Scientist: The target is a DUF7079 domain-containing protein from Pseudomonadaceae, possibly just one domain of it: MNDPARESVWLALSELWLDTELDEGGRAAIAGILSISGFSVDELDAIYRLEVAPVVWSNTWVTAGVWDGFDPDWLFEACRRNQQRRHSLWHRGRCRLLRRAMTAAVEKDWRKIRAQL

The starting binder is an antibody Fv: VH: QVQLVQSGAEVKKPGASVKVSCKAFGYTFTYSAIHWVRQAPGQGLEWVGWIDRRSGGTRYAQKFQGRVTMTRDTSISTAYMELSRLRSDDTAVYYCARHPKSGGNLALDYWGQGTMVTVSS VL: DIQMTQSPSSVSASVGDRVTIACQASQSVYSILNWYQQRPGKAPQLLIYKASTLQSGVPSRFSGSGSGTDFTLTINSLQPEDFATYYCQQAYLPPYTFGGGTKLEIK

In silico complex, binder last:
């Protein structure tokens, strides 16, 4: 089943992990989309940590990663699987254990985006 | 190539409504936002609002809040702007313009040709 | 709302001249400022985004500078096709307001 609002959030958040440098304009653009998503800041943070980061985190660890945008069909399928298991103790534990590996490179940008919400 | 094609010119009476369409070609419609910008004859550009084409989420400039509705139909790659309770000072050319999500920039890189809406008695 | 003030409102110049157009924001927009060109009877076209980055296909005689509240568009060696109206736009916070425009006319 499609969840268009959540899919828009998945796309926006995934841009944090693209192989391009975010500046003030890029952060403002992401914040703009998130601000009209209908999700609270706390839920956006949970989606960031539990649904998106586990799918795309390796892109910041490769020399020639994805820079133009992740394939939406692939991204949505993978994020949907994580959404379905986001309350699983195993999934939450794995995300907590690997949090630094998944988010360290992008956490400062995420903090700045969140402050604009 | 990216192209935004708008519906044709409209003549309306005060108090009526108008719905302008903006059909997208040459890119995936659901991965970018559409902004609406108007220009009264001889005047500058005025931002009306925007819509996230995937979620349908919107934001409008305060002066249009309550009179404007932006919608989309992803199956035909089309965005719409409806303005109700028209007044003579709503006479303007109405543009749609895209804001691509990738690259993280709110620049309006492609514009429709514009739709003239004339409100007169 | 962030107010955008352009100056001058019009300028008269000759082919080959250098022209500078100013744009001032009522509060910091960082570098999140766009410039558009509008020829008579046509839709606007993006010239510059992020204050200083030229859009693809825009001639190098156009340049943008500034950050915070004060921004400039410079056109070196004016060409006949450059006679148009120019608008700045802040894209930091909605409503994403435009400047009042600067009409560039041939002398």

Where does it sit?

Colleague: On a largely helical surface, including target Pro4 to Glu15, Glu24 to Ile36, Pro72 and Phe76. Numbering is sequential along each chain rather than by an antibody scheme, and I mark binder residues as heavy or light. None of these binders has been made or tested, so structures and outcomes alike are predictions.

Scientist: Light Ile32 rests against target Glu24 and Gly25. Is I32H worth it?

Colleague: Probably not; binding is predicted to fall. The mutant has no reliable placement, but a polar ring may suit this spot less than an aliphatic side chain.

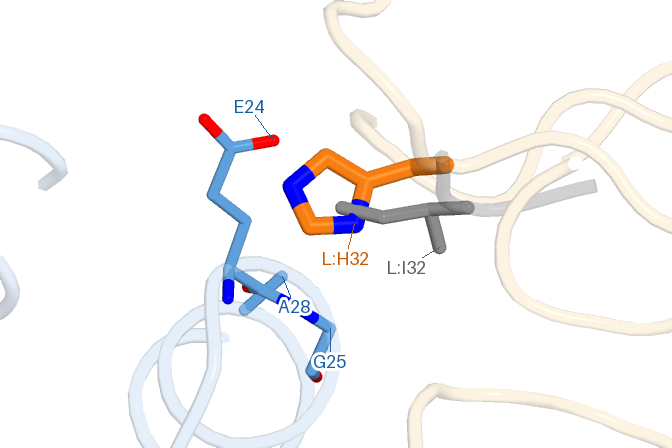
Light I32H near target Glu24, Gly25 and Ala28, with the old side chain gray, the new one orange and target residues blue. Dashes in these pictures mark polar contacts in a single prediction; the discussion ignores those that don't recur across predictions.

Scientist: Heavy Asp52 hydrogen-bonds to target Ser8 and touches Ile33. Heavy Arg54 forms a salt bridge with target Glu7 and contacts Pro4, Ser8, Leu11 and Phe76. True or false: D52N/R54K would boost affinity.

Colleague: False; predicted affinity goes down. The pose is uncertain, and I can't divide the blame between these conservative-looking swaps.

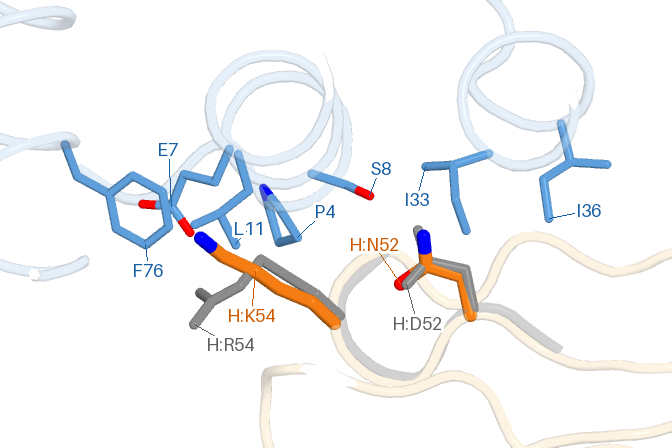
Heavy D52N/R54K laid onto the parent's pose, near target Glu7, Ser8, Leu11 and Ile33.

Scientist: Back at light Ile32, against target Glu24 and Gly25, is I32V deleterious?

Colleague: No, it is predicted to be advantageous, and becomes the parent for further swaps. Valine keeps both contacts, light Tyr92 gains target Ala28, and heavy Arg54 loses target Ser8. Being one carbon smaller may let valine settle more comfortably against the helix.

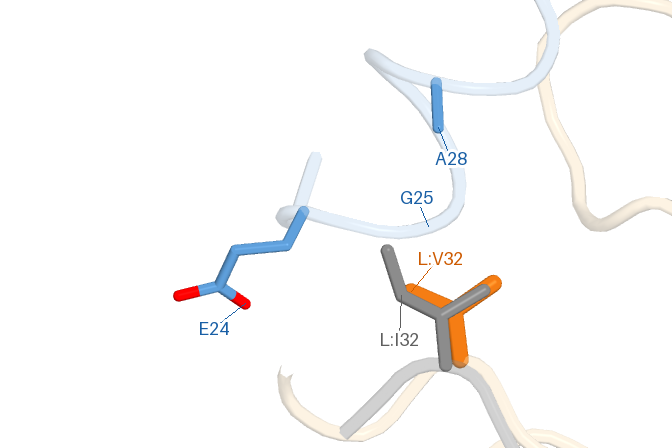
Light I32V beside target Glu24, Gly25 and Ala28.

Scientist: Heavy Arg54 still pairs with target Glu7 and touches Pro4 and Phe76, while heavy Asn105 grazes target Gly25 and Ala29. What is the expected outcome of R54L/N105Y?

Colleague: Probably improved binding, so both carry forward. The leucine lies against target Glu7 and Ser8, without the salt bridge, and the tyrosine covers Gly25. Heavy Lys101 gains a hydrogen bond to target Ser8 and contact with Ile33, while heavy Leu106 loses target Ala29. Glycine leaves helix backbone exposed, which may suit a flat ring, but either swap could be responsible.

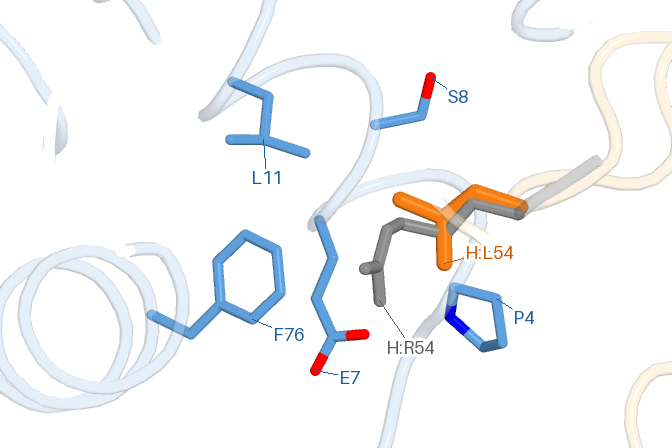
Heavy R54L among target Pro4, Glu7, Ser8, Leu11 and Phe76.

Scientist: I'm thinking about heavy D52M, replacing the hydrogen-bond partner of target Ser8. Worth it?

Colleague: Probably not; binding is predicted to fall sharply. No dependable pose emerges, though methionine is presumably a poor substitute for a short, strong hydrogen-bond acceptor.

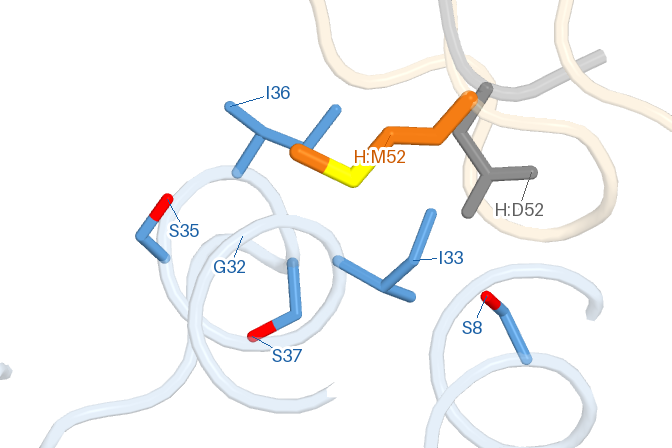
Heavy D52M laid onto the parent's pose, near target Ser8, Ile33 and Ile36.

Scientist: Light Val32 contacts target Glu24 and Gly25. True or false: V32S would raise affinity.

Colleague: False; computed affinity drops a long way. Serine only brushes Gly25, suggesting that smallness is not enough without nonpolar surface to fill the space.

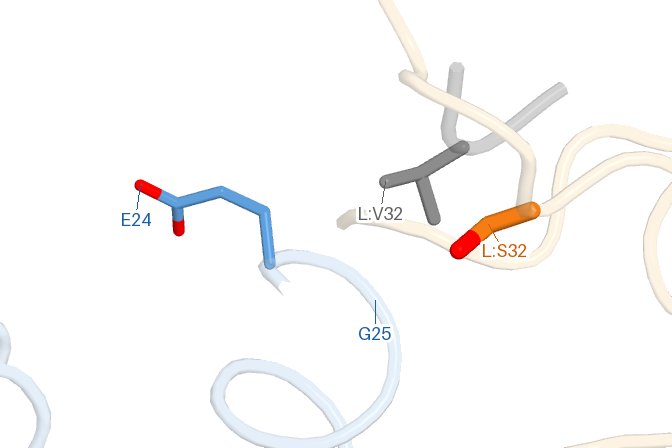
Light V32S beside target Glu24 and Gly25.

Scientist: Is light V32Q, at that same contact with target Glu24 and Gly25, deleterious?

Colleague: Yes, strongly so in the prediction. Its contacts are uncertain, but glutamine is longer and polar, and the swaps here together suggest a preference for a compact hydrophobic group.

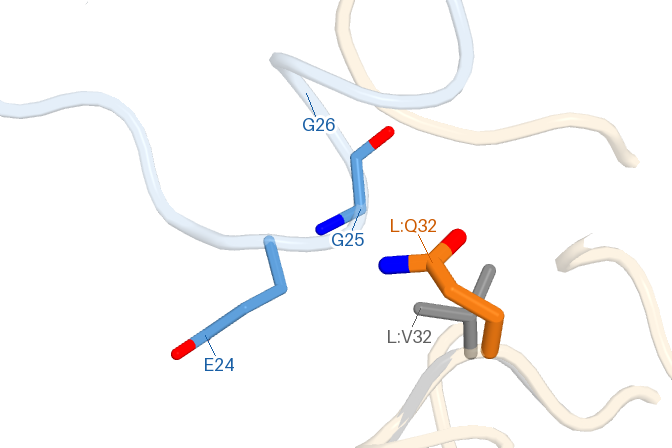
Light V32Q laid onto the parent's pose, near target Glu24, Gly25 and Gly26.

Scientist: In CDR-H3, heavy Lys101 hydrogen-bonds to target Ser8 and leans on Ile33. What should I expect from K101L?

Colleague: Improved binding is predicted, making this the parent. Leucine trades the hydrogen bond for contact with target Leu11 and keeps Ile33. Light Lys50 loses its salt bridge to target Asp23. Between two hydrophobic residues, leucine may avoid the cost of partly burying a charge.

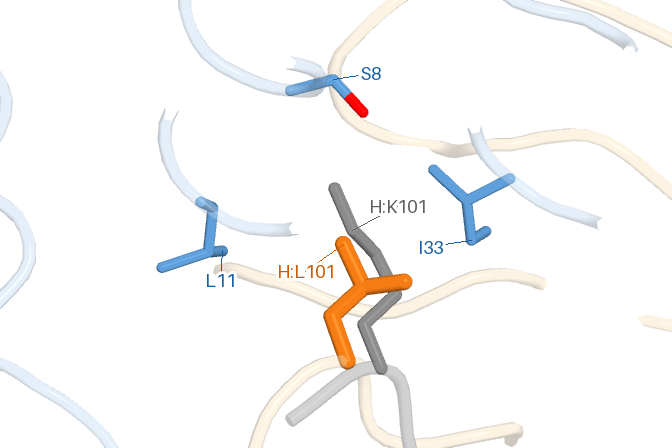
Heavy K101L among target Ser8, Leu11 and Ile33.

Scientist: Heavy Ser55 in CDR-H2 sits against target Ala5. Is S55L worthwhile?

Colleague: Probably not; a large loss of binding is predicted. The mutant can't be placed with confidence, so crowding against the helix is only a guess.

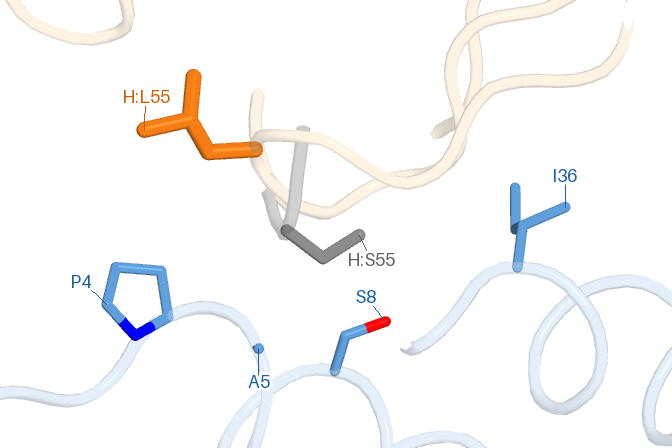
Heavy S55L laid onto the parent's pose, near target Pro4, Ala5, Ser8 and Ile36.

Scientist: Heavy Arg53, in the same loop, has no consistent target contact. True or false: R53G would boost affinity.

Colleague: True, predicted affinity goes up, and this becomes the parent. Glycine has no steady contact either, while heavy Tyr31 loses target Phe76 and heavy Leu101 loses target Leu11. The contacts don't explain the gain; perhaps glycine allows a more favorable loop shape.

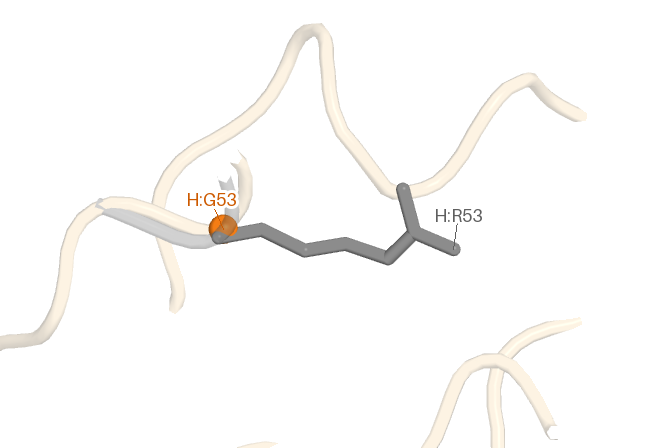
Heavy R53G, with no target residue close enough to be drawn.

Scientist: Light Tyr30 in CDR-L1 lies against target Glu24. Is Y30L deleterious?

Colleague: No, it is predicted to be about neutral, and the parent keeps tyrosine. Leucine still touches Glu24. Hydrogen bonds appear from light Ser31 to target Glu24 and between the backbones of heavy Gly104 and target Gly26. However, heavy Leu54 loses target Pro4 and light Tyr92 loses target Ala28, so the changes may cancel.

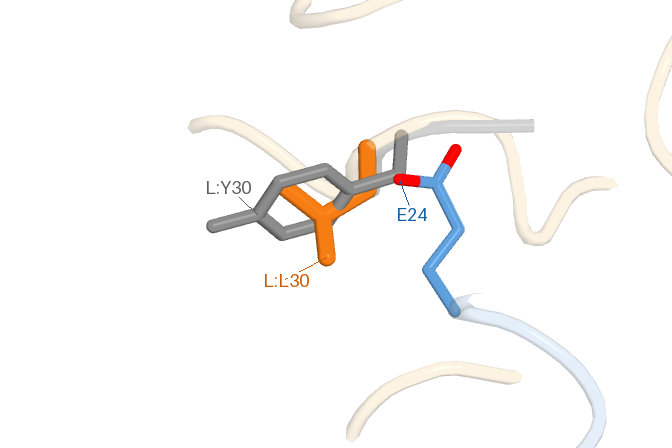
Light Y30L beside target Glu24.

Scientist: Heavy Gly57 in CDR-H2 just grazes target Ile36. What is the expected outcome of G57Y?

Colleague: Much diminished binding is expected. Yet tyrosine reaches target Ile36, Ser37 and Gly38, and the backbone of heavy Gly103 gains a hydrogen bond to target Glu15. Those additions don't account for the loss; the loop may need glycine's size or backbone freedom.

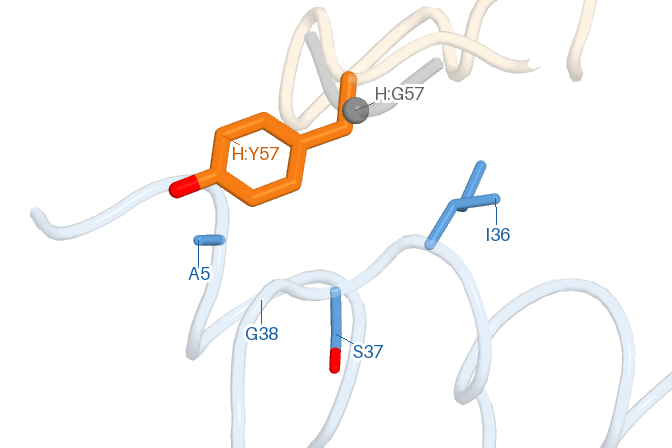
Heavy G57Y near target Ala5, Ile36, Ser37 and Gly38.

Scientist: Heavy Asp52 hydrogen-bonds to target Ser8, and heavy Gly104 skims target Glu15, Gly25, Gly26 and Ala29. Is D52S/G104S worth it?

Colleague: Probably not; predicted binding falls steeply. Heavy Ser52 only brushes target Ser8 and Ile36, heavy Ser104 grazes target Ala29, and heavy Leu54 loses target Pro4. The missing hydrogen bond is a plausible cause, though neither swap is isolated.

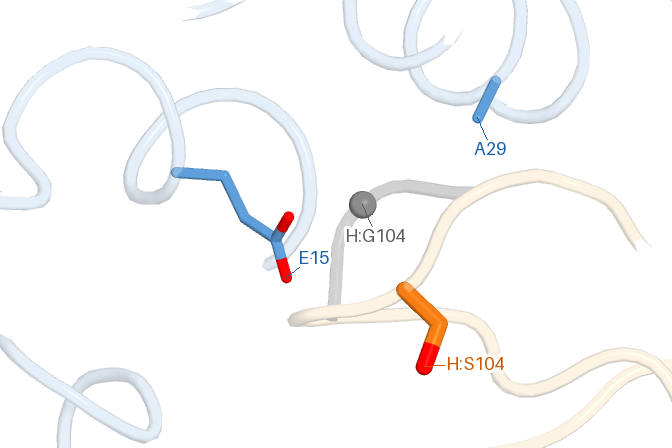
Heavy G104S near target Glu15 and Ala29.

Scientist: Heavy His99 in CDR-H3 scarcely reaches target Ile33. True or false: H99I would increase affinity.

Colleague: False; modelled affinity goes down. Isoleucine finds no lasting target contact, and heavy Leu54 loses target Pro4. The histidine may help support the loop's shape.

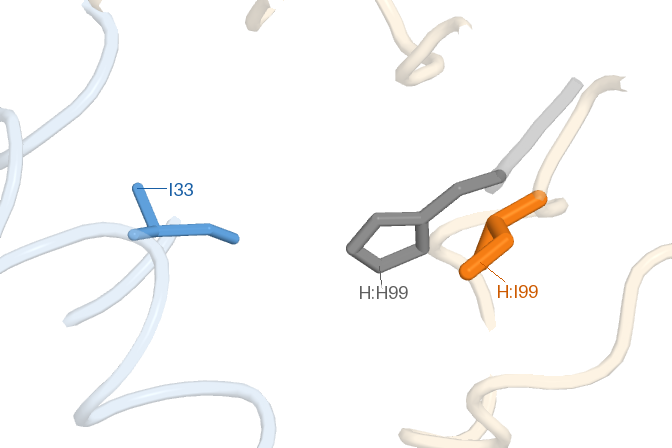
Heavy H99I near target Ile33.

Scientist: Is heavy D52Q deleterious, with an amide replacing the carboxylate that bonds to target Ser8?

Colleague: Yes, it is predicted to be severely deleterious, with no trustworthy pose. Glutamine can hydrogen-bond too, so aspartate's shorter reach, its charge or both probably matter.

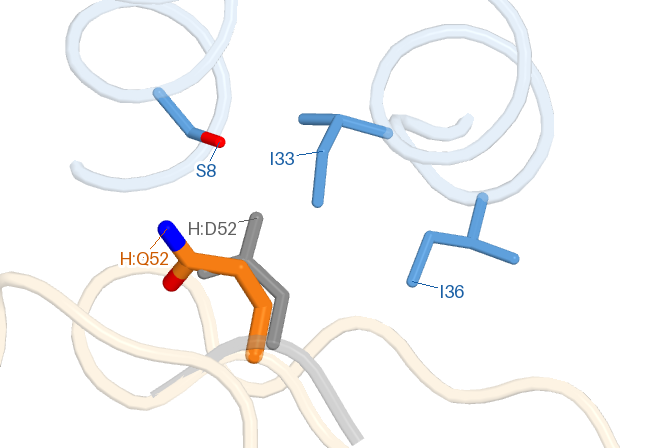
Heavy D52Q laid onto the parent's pose, near target Ser8, Ile33 and Ile36.

Scientist: Heavy Ser55 touches target Ala5, and heavy Tyr105 covers target Gly25. What do you expect from S55M/Y105F?

Colleague: Greatly diminished binding is predicted. Methionine spreads across target Pro4, Ala5, Ser8, Ile33, Ile36 and Ser37, while phenylalanine only skims Gly25 and Ala29. As with heavy S55L, bulk may be the trouble, but losing the tyrosine hydroxyl could also contribute.

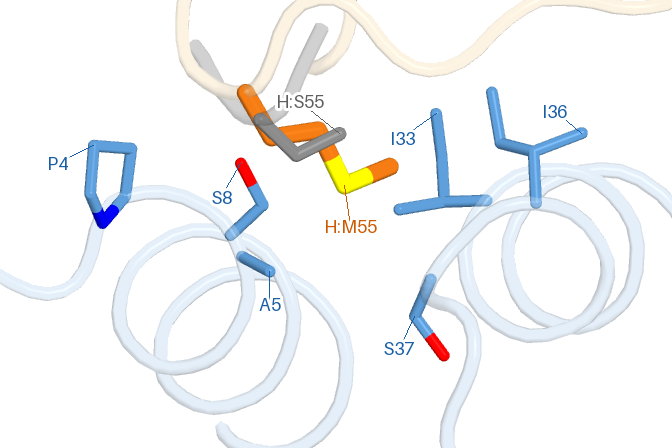
Heavy S55M among target Pro4, Ala5, Ser8, Ile33, Ile36 and Ser37.

Scientist: Which design ranks best overall?

Colleague: The one carrying light I32V and heavy R53G/R54L/K101L/N105Y. It has a confidently modelled interface and is predicted to bind far better than the start: VH: QVQLVQSGAEVKKPGASVKVSCKAFGYTFTYSAIHWVRQAPGQGLEWVGWIDGLSGGTRYAQKFQGRVTMTRDTSISTAYMELSRLRSDDTAVYYCARHPLSGGYLALDYWGQGTMVTVSS VL: DIQMTQSPSSVSASVGDRVTIACQASQSVYSVLNWYQQRPGKAPQLLIYKASTLQSGVPSRFSGSGSGTDFTLTINSLQPEDFATYYCQQAYLPPYTFGGGTKLEIK

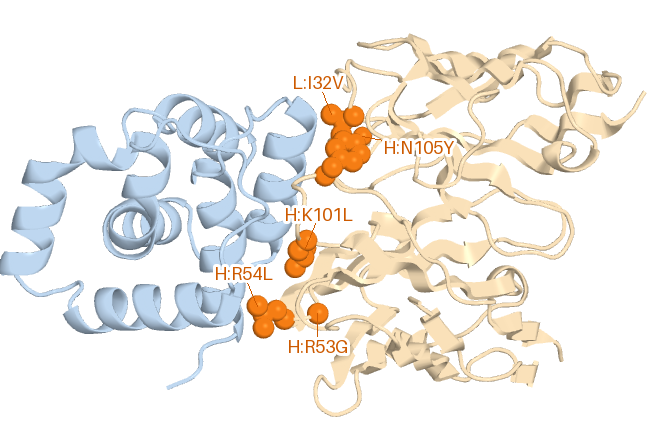
The whole final complex, with the target pale blue, the binder pale orange and side chains that differ from the start as orange spheres.

Scientist: So what does this target want from a binder?

Colleague: The predictions favor snug, mostly nonpolar contacts around a hydrogen bond from heavy Asp52 to target Ser8. They prefer leucine to lysine at heavy 101, against target Ile33, and compact valine at light 32, against target Glu24 and Gly25. Heavy Leu54, on target Pro4, Glu7 and Ser8, and heavy Tyr105, on target Gly25, are favored as a pair.

Aromatic rings complete the modelled interface: heavy Tyr31 on target Leu11 and Pro72, heavy Trp50 on target Gly32, Ile33 and Ile36, and light Tyr92 on target Ala28, though no swap probes them. At light 30, tyrosine and leucine serve about equally.

The predictions also favor keeping heavy Gly53, Ser55 and Gly57 small and retaining heavy His99. They argue against replacing heavy Asp52, putting polar side chains at light 32, or adding bulk at heavy 55 or 57, even when the larger residue reaches more of the target.